Designing a minibinder for a ribonuclease P protein

The starting design is a helical minibinder of 63 residues that rests its second and third helices against the ribonuclease P protein component from Brevibacterium.

Target: MLPARNRIRRPEDFKRIFRSGRKAGSQTLVVHADLDTAHAPRVGFIVSKAVGNAVTRNLVKRRLRAISAELIDQLRGDYVIRAHPKAAHSDYAELKDSVQTALQRIHADQRL

Starting design: SEEAIEKFIKAFVKKVKKYGGPDSIEEKVDLFEEYIKENLGDGVSEEMRDELVDKFLIILFSQ

The two are predicted to dock like this:
Amino acid sequence: MLPARNRIRRPEDFKRIFRSGRKAGSQTLVVHADLDTAHAPRVGFIVSKAVGNAVTRNLVKRRLRAISAELIDQLRGDYVIRAHPKAAHSDYAELKDSVQTALQRIHADQRL
Amino acid sequence: SEEAIEKFIKAFVKKVKKYGGPDSIEEKVDLFEEYIKENLGDGVSEEMRDELVDKFLIILFSQ
Repeated sequence: MLPARNRIRRPEDFKRIFRSGRKAGSQTLVVHADLDTAHAPRVGFIVSKAVGNAVTRNLVKRRLRAISAELIDQLRGDYVIRAHPKAAHSDYAELKDSVQTALQRIHADQRL
Repeated sequence: SEEAIEKFIKAFVKKVKKYGGPDSIEEKVDLFEEYIKENLGDGVSEEMRDELVDKFLIILFSQ
């Protein structure tokens, strides 16, 4: 669903995004962002074993990729989404709402 | 305190850098979560654990 060209996989890209310091989160996930990059939007994912077993982690990752693809036109840079354990107990609509709320907070914070 | 939390995390980051750690970010998070368990016990709330992991990643990538 999310094309490879819109995926962050390189450690250096994760490092740069986290260094930017821009983030917003909830009980289900946190989003880090490096806004207004010169390339098309990209999204990376971190889903640790605290979220669940391999089946559960793959499901959460797949949902977050699908959500990111649905929201791609709202993105303005590079993002990393890290799932919290509660993401395993959230349905698709709840996860999407969490991502959208985090994006709204991140984008509202860029006024200066 | 925020300073105590930062020192706790930096001690782990130094250990990982000195002796080498797992290659993937997800594996680094897994290892840090084990460090939390070993040093702070099982009584740490899920909210605190998530906050500690977030701070860990920020510090890890800021070096």

All structures and outcomes here come from a computer model and, though plausible, have not been checked by experiment.

On helix 2, the binder's I25 lies against target F14 and I46. Binder E26, V29, D30 and E33 follow the target's V47–K49 stretch, with E26 also forming a salt bridge to target K61. On helix 3, binder D50, V53 and D54 meet target H84, R82 and K23, while binder L57 and F61 cover target F18. Each design is compared with the working design, the best so far, and substitutions always refer to the binder.

1. What does E26D+E46D do to the starting design? Prediction: binding is weaker. Binder D26 keeps the hydrogen bond to the target's V47 backbone and the salt bridge to target K61, but no longer touches target I46. Binder F61 also loses its backbone hydrogen bond to target R19. Binder position 46 makes no lasting contact either way, so the shorter reach at 26 is the likelier cause.

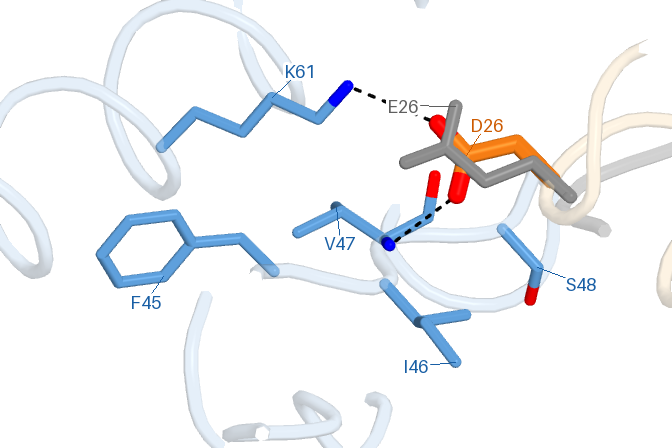
E26D beside target F45, I46, V47, S48 and K61, with the old side chain gray, the new one orange and target residues blue. Each close-up shows one of several predicted models, with close polar atoms joined by dashes; the text goes by what most predictions agree on, which may be fewer bonds.

2. How does D30S+F61D fare? Prediction: the pair impairs binding. Binder S30 bonds to the target's K49 backbone as aspartate did. Binder D61 still touches target K15 but gives up F18 and R19, and binder D50 loses its backbone bond to target R82. A carboxylate may be unwelcome near the aromatic patch, though the lost charge at binder position 30 could also matter.

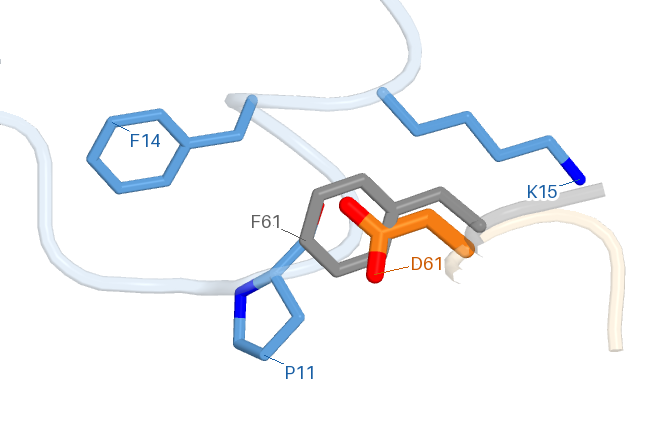
F61D with target P11, F14 and K15, the old binder overlaid on the new pose.

3. What follows from I25V+D54E? Prediction: the combination is unfavorable. Binder V25 still meets target F14 and I46, and binder E54 keeps the salt bridge to target K23 while reaching H32. However, the backbone bond from binder D50 to target R82 disappears. The longer acid may nudge helix 3 out of place.

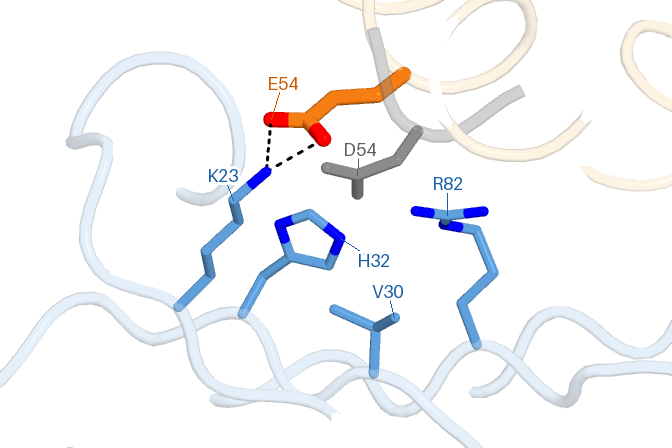
D54E among target K23, V30, H32 and R82.

4. What about D30E+F61I? Prediction: binding is much weaker, and the model cannot place the binder reliably. Binder D30 had bonded to the target's K49 backbone, and binder F61 had covered target K15 and F18. A longer acid or a branched side chain might fit these sites poorly, but without a trustworthy pose the cause stays open.

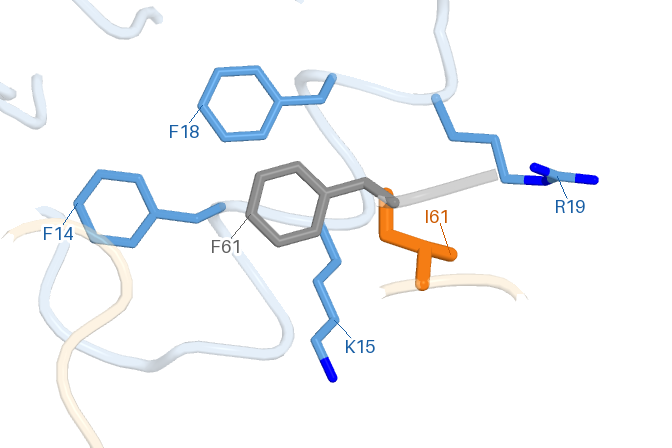
F61I with target F14, K15, F18 and R19.

5. What is the effect of L57K? Prediction: it greatly impairs binding, leaving no dependable pose. Binder L57 had rested on target F18. Lysine probably fails by bringing a charge to this hydrophobic contact, on a target face already rich in positive residues.

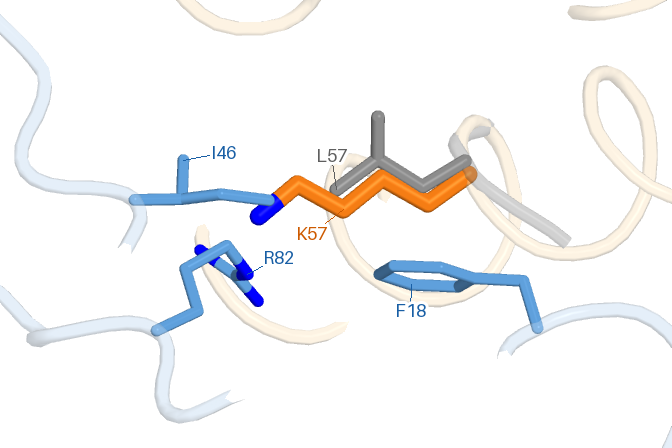
L57K near target F18, I46 and R82, the variant overlaid on the earlier design's pose.

6. How does D50N compare? Prediction: binding is much stronger. Binder N50 keeps the backbone bond to target R82 and the contact with H84, and adds a hydrogen bond to that histidine. Binder E46 now also touches target P85. The amide is about the size of the acid but can donate as well as accept hydrogen bonds, which probably suits H84. This becomes the working design.

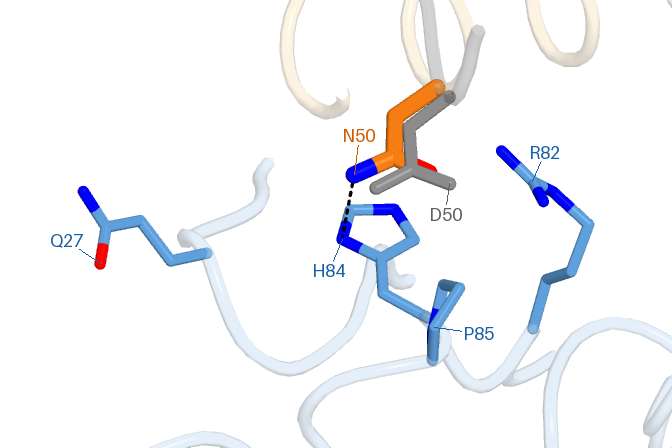
D50N with target Q27, R82, H84 and P85.

7. What happens with E26Q+D54S? Prediction: binding weakens. Binder Q26 retains the bond to the target's V47 backbone but loses the K61 salt bridge and the packing on I46 and V47. Binder D54, which in the working design pairs with both target K23 and R82, gives way to a serine that only touches the first and hydrogen-bonds to the second. Removing these charge pairs plausibly explains the result, though the two substitutions cannot be separated.

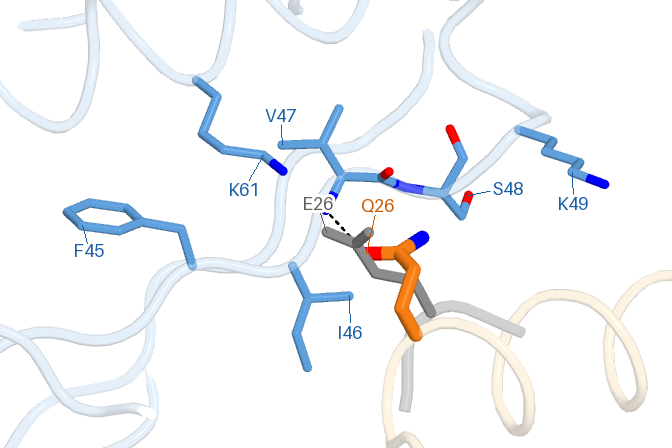
E26Q with target F45, I46, V47, S48, K49 and K61.

8. Where does E6R leave the design? Prediction: binding is essentially unchanged. This position on binder helix 1 has no lasting target contact with either side chain, which is probably why the charge reversal is tolerated. It is not carried forward.

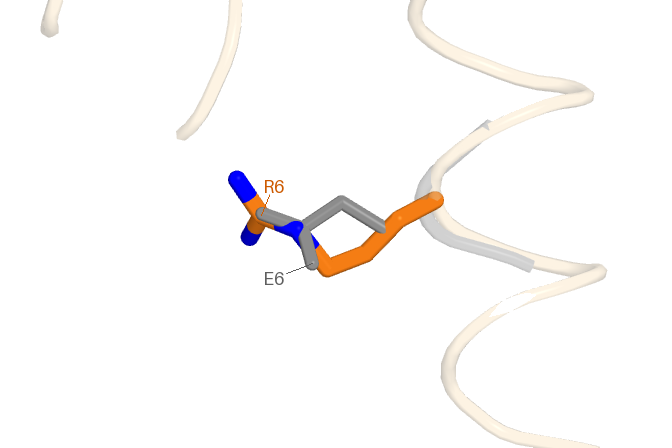
E6R, with no target residue close enough to draw.

9. What does E46Q+L60Y bring? Prediction: the pair improves binding. Binder Q46 lies against target P85 as glutamate did, and binder position 60 has no persistent contact as either leucine or tyrosine. The contacts do not explain the gain or show which substitution supplies it. Both enter the working design.

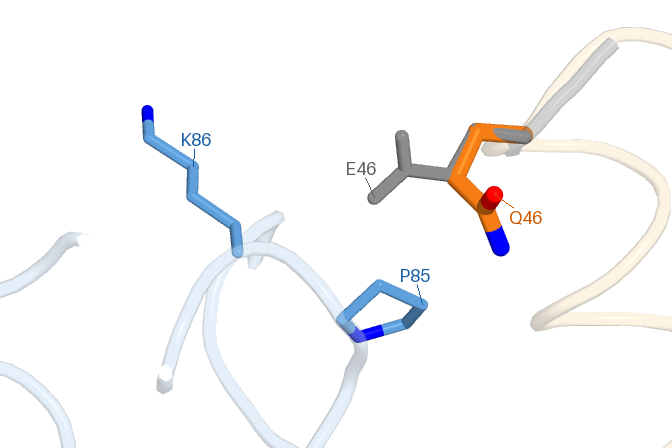
E46Q beside target P85 and K86.

10. How does D54E+L57F perform? Prediction: it is unfavorable. Binder F57 reaches target I46 as well as F18, but the binder shifts. Binder E54 keeps the salt bridge to target K23 and loses the one to R82, which pairs with binder E33 instead. The binder's N50 backbone bond to target R82 and its Q46 contact with target P85 both go. The added bulk may displace helix 3, and design 3, also with D54E, lost the same backbone bond.

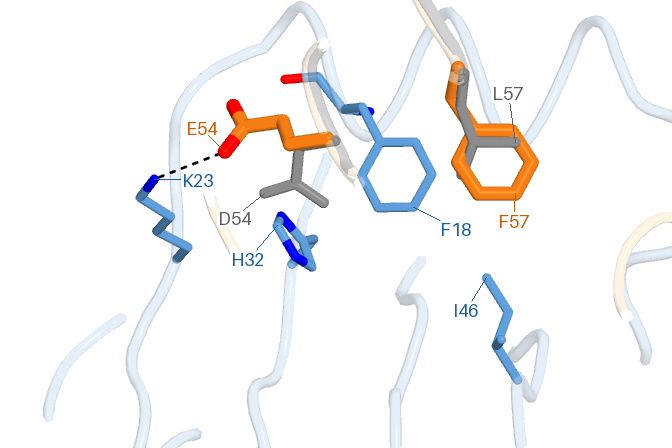
D54E+L57F with target F18, K23, H32 and I46, the old binder overlaid on the new pose.

11. What comes of E26L+V29E? Prediction: binding is far weaker, and the binder's placement is uncertain. Leucine cannot reproduce the side-chain bonds from binder E26 to the target's V47 backbone and K61. Glutamate puts a charge where binder V29 sat against target S48. Either change could unsettle helix 2.

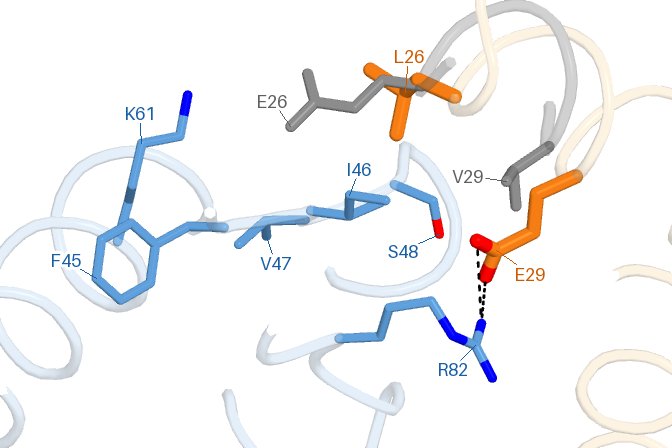
E26L+V29E with target F45, I46, V47, S48, K61 and R82.

12. What does E51K+L57V do? Prediction: it sharply impairs binding. Binder V57 still touches target F18, and binder position 51 stays clear of the target. Yet binder N50 loses its backbone bond to target R82, binder Q46 leaves target P85, and helix 2 rearranges its contacts. Valine may be too short to seat the helix, or the added positive charge may be repelled by the basic target.

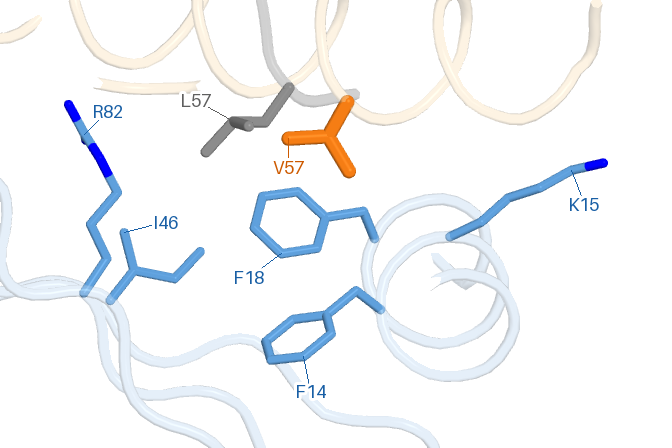
L57V with target F14, K15, F18, I46 and R82.

13. How does V53Y+I58K turn out? Prediction: it is highly unfavorable, with no reliable pose. In the working design, binder V53 leans on target R82 and binder I58 on target K23. Tyrosine may crowd the arginine, and lysine would set like charges together, but neither effect is isolated.

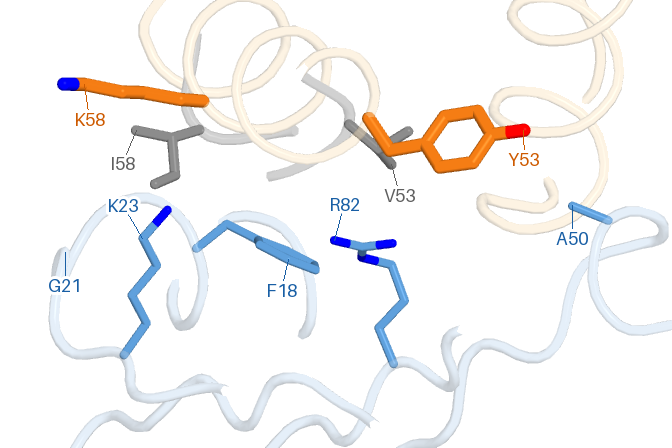
V53Y+I58K with target F18, G21, K23, A50 and R82.

14. What results from N50K+E51W? Prediction: binding drops steeply. Binder K50 keeps the backbone bond to target R82 and reaches the target's Q27 backbone, but loses the hydrogen bond to H84. Binder W51 finds no lasting partner, and helix 3 loses packing on target P85, V30 and K23. This fits a preference for a compact amide at binder position 50, although removing the acid at 51, as in design 12, may contribute.

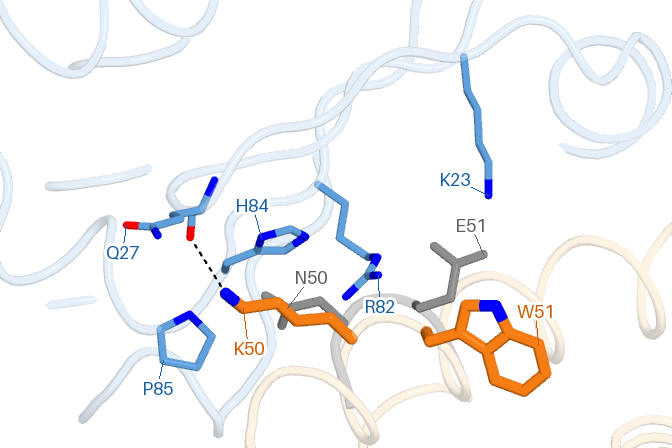
N50K+E51W with target K23, Q27, R82, H84 and P85.

15. What is the effect of I25V+F61G? Prediction: binding is stronger. Binder V25 keeps target F14 and trades I46 for F18. Binder G61 gives up the ring's contacts with target K15 and F18 but forms a backbone bond to R19, while binder Y60 settles on target K15. Glycine may let the helix end adjust as neighbors take over the packing, so the missing ring alone is unlikely to explain designs 2 and 4. Neither substitution is tested alone, and both join the working design.

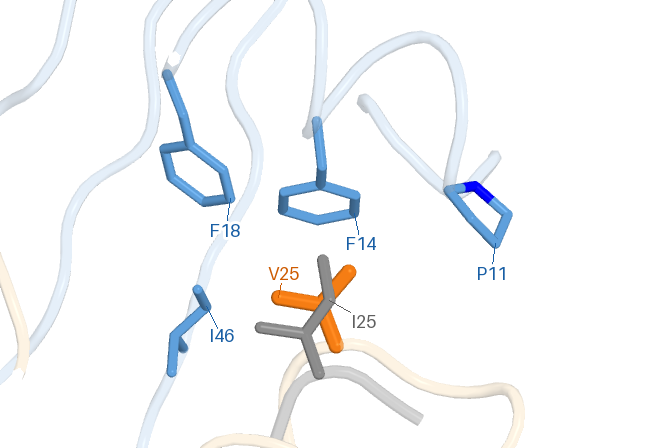
I25V with target P11, F14, F18 and I46.

16. How does D30N+D54T fare? Prediction: the pair is strongly unfavorable. Binder N30 preserves the bond to the target's K49 backbone, but binder T54 loses the salt bridges to target K23 and R82 and touches F18 instead. The pose shifts, binder Q46 leaves target P85, and binder N50 no longer holds target R82 through its backbone. The lost salt bridges are a likely cause, though both substitutions remove a negative charge.

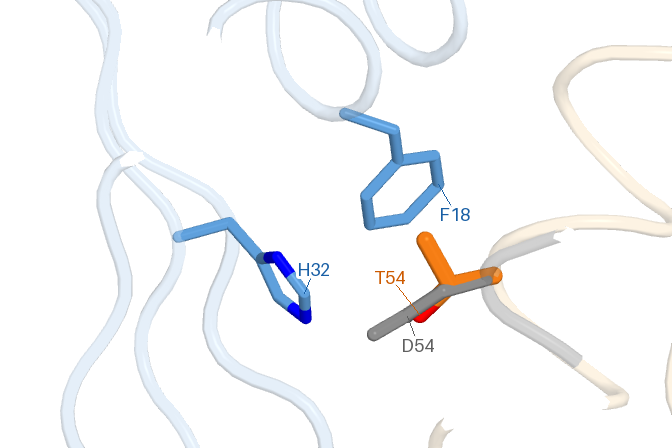
D54T with target F18 and H32, the old binder overlaid on the new pose.

The best overall is design 15, carrying I25V+E46Q+D50N+L60Y+F61G. It has a confidently modelled interface and is predicted to bind much more strongly than the starting design.

Final design: SEEAIEKFIKAFVKKVKKYGGPDSVEEKVDLFEEYIKENLGDGVSQEMRNELVDKFLIIYGSQ

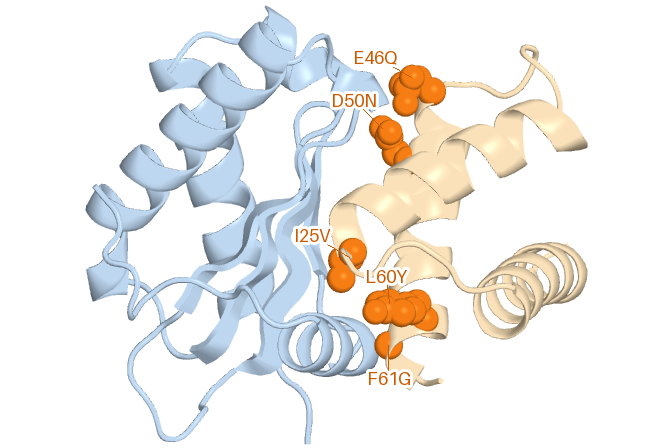
The final complex, with the target pale blue, the binder pale orange and side chains that differ from the start as orange spheres.

For this target, the predictions favor a hydrophobic center ringed by well-placed acids and amides. Target F14 and F18 suit moderate aliphatic side chains, valine or isoleucine at binder position 25 and leucine at 57. On binder helix 2, the favored arrangement has E26 reaching target K61 and the V47 backbone, D30 holding the target's K49 backbone, and E33 bonding to target S48. On helix 3, binder N50 facing target H84 and R82 gives the clearest predicted gain, and binder D54 bridges target K23 and R82. Binder V29, V53 and I58 supply nonpolar packing, while Q46, Y60 and G61 have support only as parts of pairs.

The predictions argue against lysine at binder position 57 and, from paired substitutions, against lysine at 50, 51 or 58, extra bulk at 53, and changing the length or charge of the acids at 26, 30 and 54. They also disfavor changes that disturb the bond from the binder's position 50 backbone to target R82, since every design seen to lose it is predicted to bind more weakly.